# A nanobody against a C2H2-type domain-containing protein from Nitrososphaerota

Target, a C2H2-type domain-containing protein from Nitrososphaerota: MELIRIRLNWRENATRLAAKLMERLAPLAIMPVIKHSEIVLDDTSAAEKPQLNQLYNLIPTLLRESGISYRSIRVFRDRIEVDDRKPARLSAEPELFICPHCGFVTPYEEEYWNHVKIHYIGF

Starting nanobody, numbered sequentially along its chain: EVQLVESGGGQVETGGSLRLSCQASGSISSILNVAWFRQRPGKEREFVATISIGNGYATYGSSVKGRFTISRDNAKSTVYLQMNSLKPEDTAVYYCYALLKYGSSWGQGTQVTVSS

In silico complex, binder last:
């Protein structure tokens, strides 16, 4: 039985993300379980197994809601790897990305680049 | 390590109400979310409701939304399930579940029987 895993660098971020995953996935009987900085999705009671692409689309929203800054999200056959930054509570200086075109501000590098690209649409 | 004990089950008439309690003991500071599940005879476990211990945000299964309310009392390390407008279809063993900072925990269950 192959369970999907979501791997992070920081245990505090994994804890925060798992709590948000519980809110969204428990109604589907998909239960996150935290092991160190990895979240295992227990789907033994689920009618439908979680799909990697659906998780990939959901996770950026949950990272933002959890206040988790990250560099990238990568998808593998049986896991998603989040390259999260050190939790803000453990950091003295928050990292902010400011769009030079409109002043949009985010602590999330991937969100920043996705936003900045809209200024170059039609290229 | 966290132990969960459910209580408050019993027999009630259709349209009646019950309140289930899930009391936690052990390393209770590790609890992130608590959920209620139920299992009808011959059926798989079904999600009922969940609550985040930190901020109190609650989510409900479609079959119970509007009738059941999950709540927490962090001072008593207890999560409640208030069940109103009970129907025979709500007859099941109700299980408490906790997502922990490391791992998870299930209670042993409490029987709820709703008679016609």
């Amino acid at each position: 039985m192959e369970l999907i895993r979501i791997r992070l660098n920081w245990r505090e971020n994994a804890t925060r993300l798992a709590a948000k995953l519980m809110e969204r996935l428990a109604p589907l009987a998909i239960m996150p379980v935290i092991k160190h900085s990895e979240i295992v999705l227990d789907d033994t009671s689920a009618a439908e197994k979680p799909q990697l692409n659906q998780l990939y689309n959901l996770i950026p929203t949950l990272l933002r809601e959890s206040g988790i800054s990250y560099r990238s999200i990568r998808v593998f056959r049986d896991r998603i790897e989040v390259d999260d930054r050190k939790p803000a509570r453990l950091s003295a200086e928050p990292e902010l990305f400011i769009c030079p075109h409109c002043g949009f501000v985010t602590p999330y590098e991937e969100e920043y680049w996705n936003h900045v690209k809209i200024h170059y649409i039609g290229f | 390590e966290v132990q969960l004990v459910e209580s408050g089950g019993g027999q009630v008439e259709t349209g009646g109400s019950l309140r289930l309690s899930c009391q936690a003991s052990g390393s209770i500071s590790s609890i992130l979310n608590v959920a209620w599940f139920r299992q009808r005879p011959g059926k798989e476990r079904e999600f009922v409701a969940t609550i985040s211990i930190g901020n109190g945000y609650a989510t409900y299964g479609s079959s119970v939304k509007g009738r059941f309310t999950i709540s927490r009392d962090n001072a008593k390390s207890t999560v409640y399930l208030q069940m109103n407008s009970l129907k025979p279809e709500d007859t099941a063993v109700y299980y408490c579940y906790a997502l922990l900072k490391y791992g998870s925990s299930w209670g042993q269950g409490t029987q709820v029987t709703v008679s016609s």

Every structure and outcome described here was predicted by computation, and none was measured.

## Alanine in place of Thr50

The first variant put alanine in place of Thr50, a CDR2 residue that grazed the target's helical Met22. It scored far below the starting design. Ala50 made no steady contact, and the binder's Asn33 stopped resting against target Ala19, although its Tyr97 gained a hydrogen bond to the backbone of target Pro32. Threonine may have mattered mainly by supporting its neighbors.

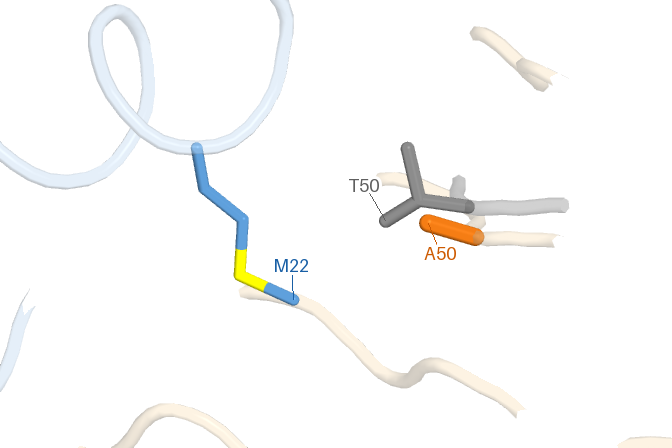
Alanine (orange) in place of Thr50 (gray), with the target's Met22 in blue. Throughout, dashed lines are the polar contacts of just the one model drawn; the text goes by what most predictions agree on, which may be fewer bonds.

## Leucine in place of Gly103

Gly103 in CDR3 shared a backbone-to-backbone hydrogen bond with Ile34, on a strand of the target. Leucine in its place was strongly disfavored by the calculation. That bond disappeared and the nanobody shifted, picking up contacts with the target's Glu23, Ala29 and Pro32. Close pairing with the strand probably depended on glycine's small size or backbone freedom.

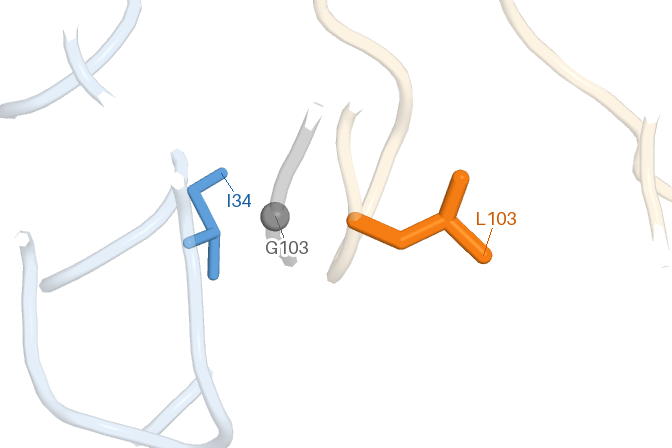
Leucine in place of Gly103 near target Ile34, with the earlier binder laid onto the new pose.

## Glutamate in place of Leu100

Glutamate was tried in place of Leu100, a CDR3 residue that lightly brushed target Ile34. The swap was predicted to destabilize the complex. Glu100 made similarly faint contact, but the binder's Gly103 lost its hydrogen bond to Ile34, suggesting that the charged side chain had unsettled the loop.

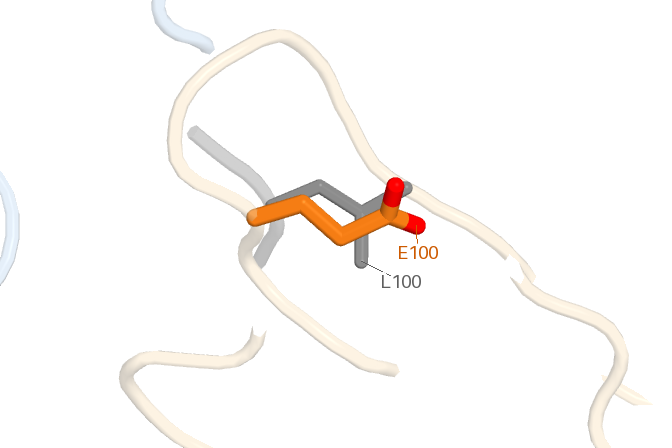
Glutamate in place of Leu100, with no target residue close enough to be drawn.

## Serine in place of Thr50

Serine in place of Thr50 removed a methyl group from the residue that skimmed target Met22. This variant scored below the starting design. Ser50 had no steady contact with the target. The penalty was milder than with alanine, so both the hydroxyl and the methyl of threonine may have contributed.

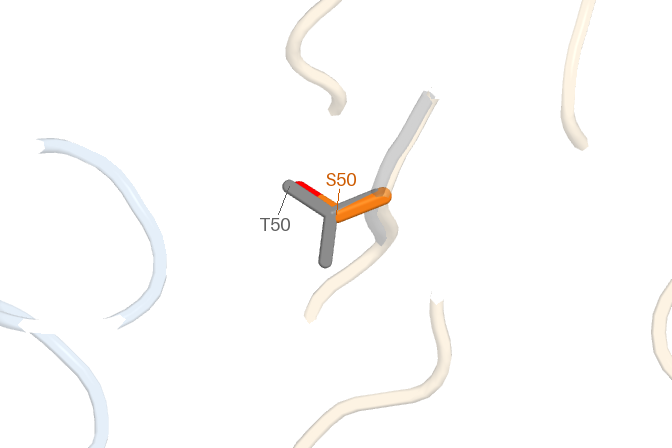
Serine in place of Thr50, with the earlier binder laid onto the new pose and no target residue near enough to draw.

## Isoleucine in place of Thr50

Isoleucine in place of Thr50 enlarged the side chain at the edge of target Met22. The calculation disfavored it. Ile50 settled against Met22 and the binder's Ser52 gained a hydrogen bond to target Glu23, but its Leu99 drew away from target Pro32. Tighter packing in one spot apparently came at the expense of another.

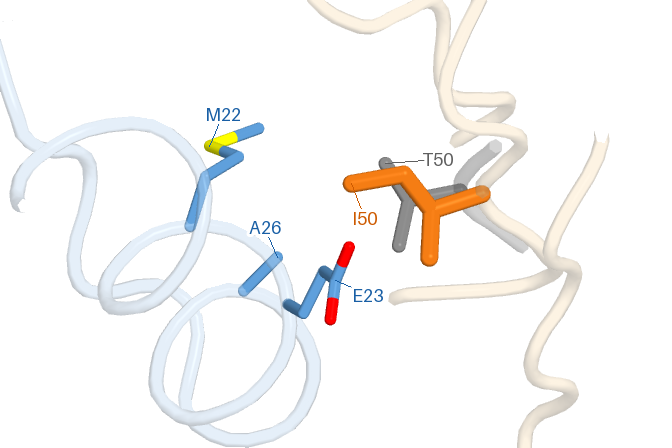
Isoleucine in place of Thr50, with the target's Met22, Glu23 and Ala26.

## Phenylalanine in place of Leu99

Leu99 in CDR3 lay between the target's helix and strand, against Ala18, Met22 and Pro32. Phenylalanine in its place was predicted to be severely damaging. The nanobody could no longer be placed reliably on the target, perhaps because a rigid aromatic ring was too bulky for that space.

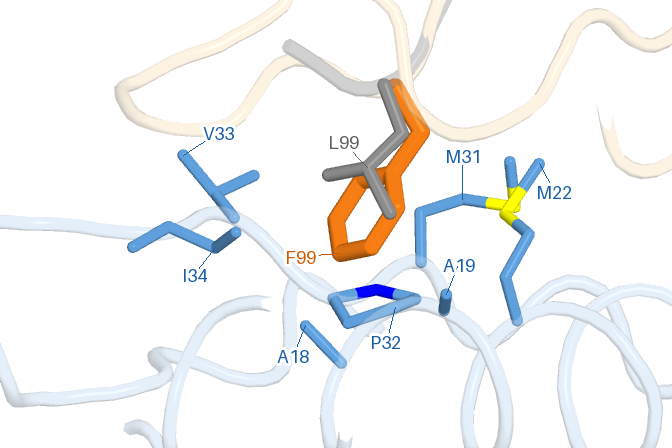
Phenylalanine in place of Leu99, laid onto the earlier pose among target residues including Ala18, Met22 and Pro32.

## Aspartate in place of Ser52

The next variant carried aspartate in place of Ser52, a CDR2 residue in marginal contact with target Glu23. It scored far above the starting design and became the current lead. Asp52 sat close to Glu23, where like charges would ordinarily repel, so the contacts did not explain the gain.

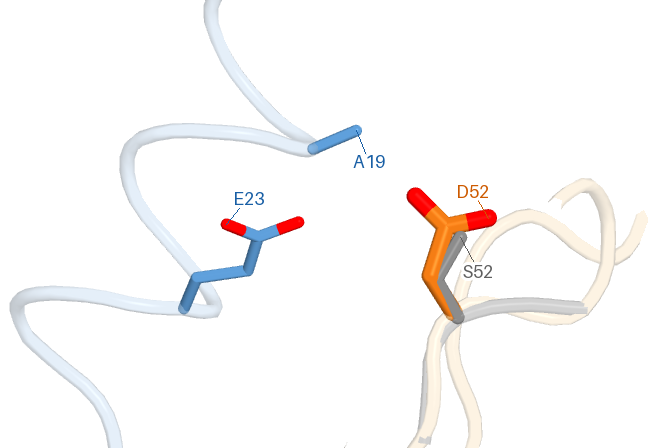
Aspartate in place of Ser52 near target Ala19 and Glu23, with the earlier binder laid onto the new pose.

## Proline in place of Leu99

In the current lead, Leu99 nestled against the target's Ala18, Met22, Pro32 and Ile34. Proline in its place was predicted to destabilize the complex greatly. No dependable binding arrangement emerged. Proline has a short reach and restricts the backbone, so it may have both vacated the site and distorted CDR3.

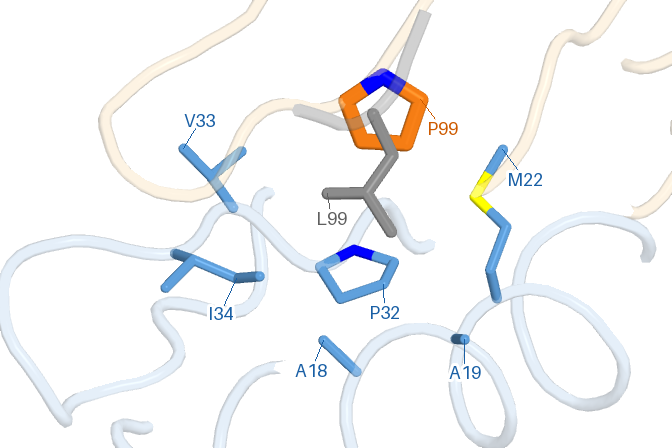
Proline in place of Leu99, laid onto the earlier pose among target residues including Ala18, Met22, Pro32 and Ile34.

## Arginine in place of Gly103

Arginine was put in place of Gly103, the backbone partner of target Ile34. The variant fell far below the current lead, and its position on the target was uncertain. With leucine also disfavored here, the likely problem was the loss of glycine's compactness or flexibility, more than the added charge.

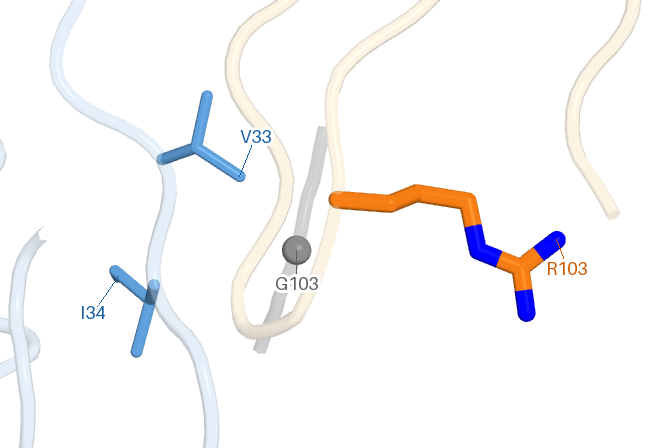
Arginine in place of Gly103, with the target's Val33 and Ile34.

## Tyrosine in place of Leu32

Leu32 in CDR1 leaned on Thr15 of the target's helix. The calculation heavily disfavored tyrosine in its place. The modelled complex was too uncertain for new contacts to be assigned, though the larger ring may have crowded the helix.

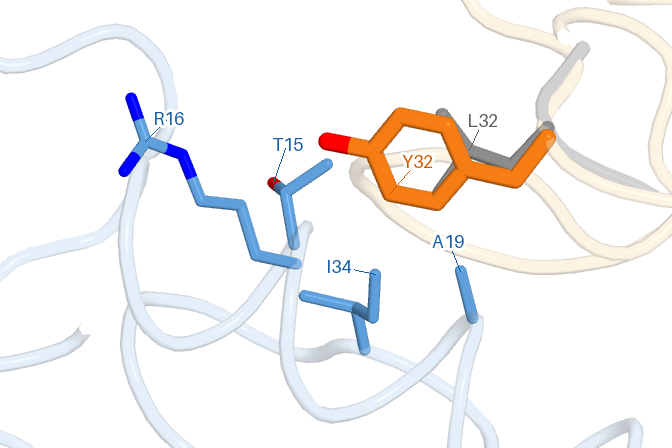
Tyrosine in place of Leu32, laid onto the earlier pose with the target's Thr15, Arg16, Ala19 and Ile34.

## Glutamate in place of Tyr102

Glutamate went in place of Tyr102, a CDR3 residue lying against the target's Arg11 and Lys35. The swap was predicted to be advantageous and joined Asp52 in the current lead. Glu102 kept the contact with Lys35, formed a salt bridge with Arg11 and hydrogen-bonded to the backbone of target His36. A carboxylate probably complemented this positively charged patch better than an aromatic ring had.

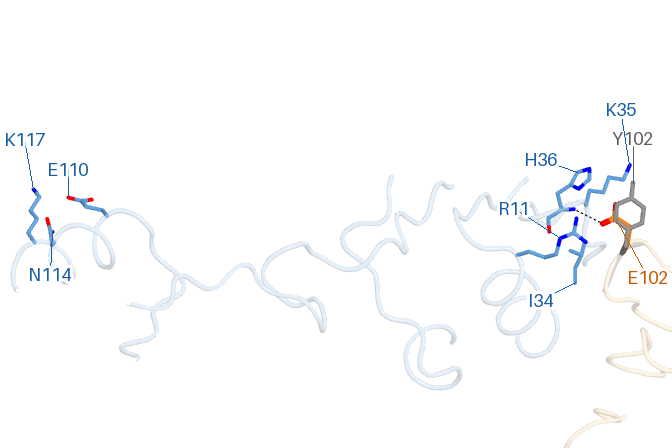
Glutamate in place of Tyr102, with target residues including Arg11, Lys35 and His36.

## Tyrosine in place of Asn33

Asn33 in CDR1 rested against the target's Ala19 and Met22. With tyrosine in its place, the variant scored far below the current lead. Tyr33 kept those contacts and added hydrogen bonds to the Ala19 backbone and target Glu23, but the binder's Leu99 lost touch with target Ala18. The long side chain may have made its bonds at the cost of the surrounding fit.

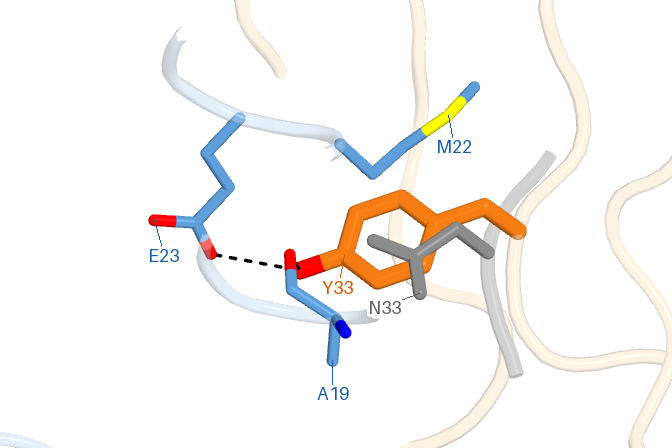
Tyrosine in place of Asn33, with the target's Ala19, Met22 and Glu23.

## Histidine in place of Asn33

Histidine was then tried in place of Asn33, beside the same target residues, Ala19 and Met22. The calculation favored this swap, and it was carried forward with Asp52 and Glu102. His33 lay against both residues and hydrogen-bonded to the Ala19 backbone, while the binder's Leu99 gave up target Ile34 but kept Ala18. A compact polar ring seemed to supply bonding and packing without crowding the helix.

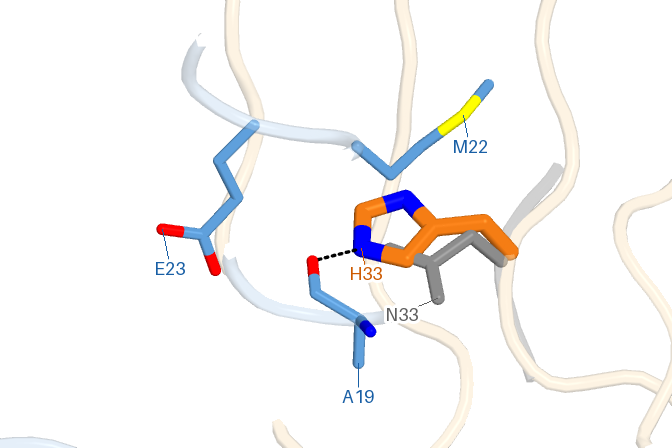
Histidine in place of Asn33, with the target's Ala19, Met22 and Glu23.

## Isoleucine in place of Thr50, alongside His33

Isoleucine in place of Thr50 was tried again in the current lead, where threonine still only grazed target Met22. It was predicted to be damaging. Ile50 pressed against Met22, and the binder's His33 traded its hydrogen bond to target Ala19 for one to Glu23. The binder's Tyr57 and Leu99 lost contact with target Glu23 and Ala18, respectively. Once more, extra bulk seemed to displace neighboring contacts.

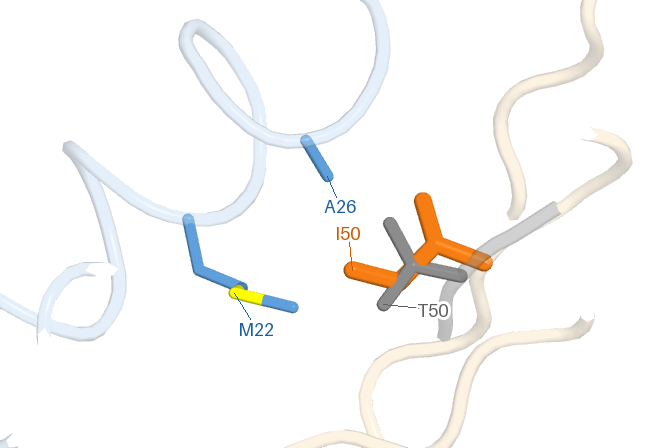
Isoleucine in place of Thr50, with the target's Met22 and Ala26.

## Glutamine in place of Leu99

Glutamine in place of Leu99 made polar the side chain that met the target's Ala18, Met22 and Pro32. The swap was predicted to be tolerated, and the current lead stood. Gln99 stayed against Met22 and hydrogen-bonded to the backbones of Ala18 and Pro32. Flexible and close to leucine in size, it probably fitted the space, with those bonds offsetting the cost of burying an amide.

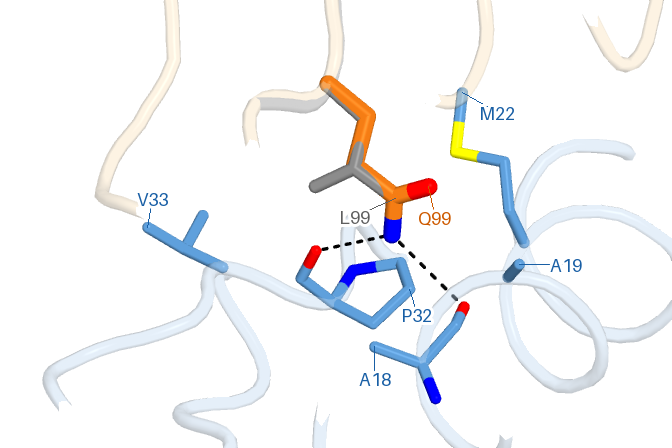
Glutamine in place of Leu99, with target residues including Ala18, Met22 and Pro32.

## Alanine in place of Ser104

Ser104 in CDR3 made only glancing contact with target Val33. A variant with alanine in its place scored about level with the current lead and was not kept. Ala104 touched Val33 just as lightly, suggesting that the hydroxyl had contributed little.

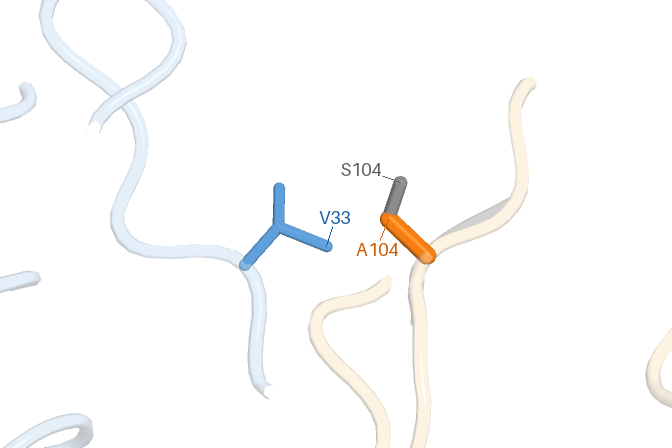
Alanine in place of Ser104, with the target's Val33.

## Leucine in place of His33

Leucine was put in place of His33, which contacted target Ala19 and Met22 and hydrogen-bonded to the Ala19 backbone. The swap was predicted to destabilize the complex severely. The bond vanished and the nanobody shifted, leaving Leu33 against target Thr15 and Met22. The binder's Leu32 moved from target Thr15 to Arg11, and its Phe47 left target Ala26 and Pro27. A polar group at position 33 probably helped align the nanobody along the helix.

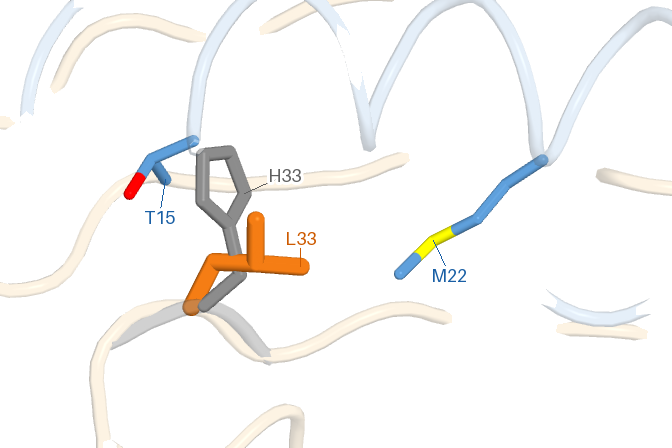
Leucine in place of His33 near target Thr15 and Met22, with the earlier binder laid onto the new pose.

## Valine in place of Lys101

Lys101 in CDR3 brushed the target's Arg11, Thr15 and Ile34. Valine in its place was neither favored nor disfavored, so lysine stayed. The nanobody shifted, its Leu99 left target Ala18, and its Glu102 lost the salt bridge to Arg11. The contacts did not explain why these losses cost so little.

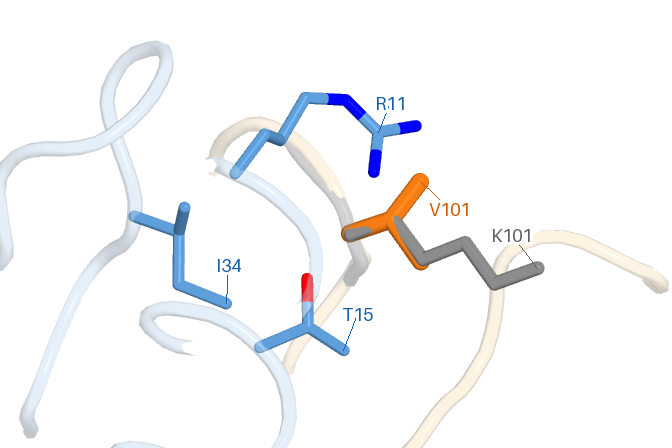
Valine in place of Lys101, with the target's Arg11, Thr15 and Ile34.

## Glutamine in place of Lys101

Glutamine in place of Lys101 removed the charge from the side chain skirting target Arg11, Thr15 and Ile34. It was predicted to be tolerated but did not displace the current lead. Gln101 made faint contact with Arg11 and Ile34, consistent with a peripheral position that needed no particular charge.

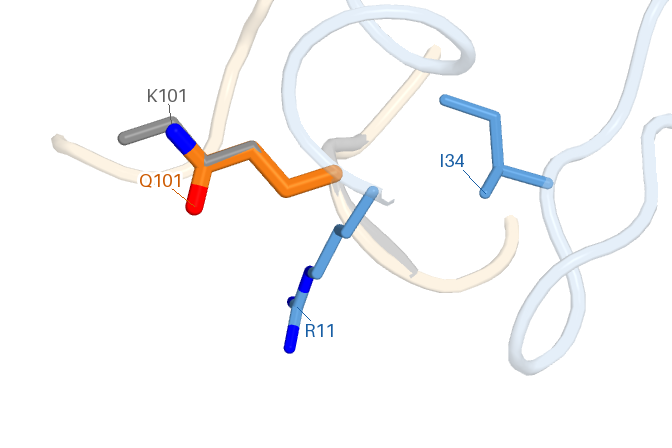
Glutamine in place of Lys101 near target Arg11 and Ile34, with the earlier binder laid onto the new pose.

## The final design and the target's preferences

The best design carried aspartate in place of Ser52, glutamate in place of Tyr102 and histidine in place of Asn33. It scored far above the starting nanobody, and its interface was predicted with confidence.

Final sequence: EVQLVESGGGQVETGGSLRLSCQASGSISSILHVAWFRQRPGKEREFVATIDIGNGYATYGSSVKGRFTISRDNAKSTVYLQMNSLKPEDTAVYYCYALLKEGSSWGQGTQVTVSS

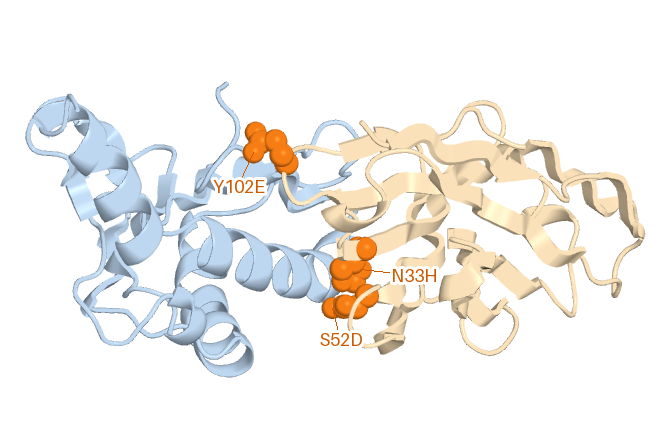
The whole final complex, with the target in pale blue, the binder in pale orange and the changed side chains His33, Asp52 and Glu102 as orange spheres.

The predictions favored a binder that covered the target's helix and adjoining strand together. Aromatic side chains, none of them varied, supplied much of the packing: the binder's Phe37, Tyr97 and Trp106 met target Met31, Phe47 met target Ala26 and Pro27, and Tyr57 met target Glu23.

Along the helix, the calculation preferred leucine to tyrosine at binder position 32, and favored a compact hydrogen-bonding residue at 33, threonine at 50 and, for unexplained reasons, aspartate at 52. Toward the strand, it favored a medium-sized leucine or glutamine at 99, glycine at 103 for backbone pairing, and glutamate at 102 facing the target's Arg11 and Lys35. Binder positions 101 and 104 tolerated the swaps tried.

The predictions argued against tyrosine or leucine at 33, phenylalanine or proline at 99, glutamate at 100, bulky side chains at 103, and either shrinking or enlarging Thr50. Added contacts alone did not ensure better predicted binding, since several variants gained them while losing part of the existing fit.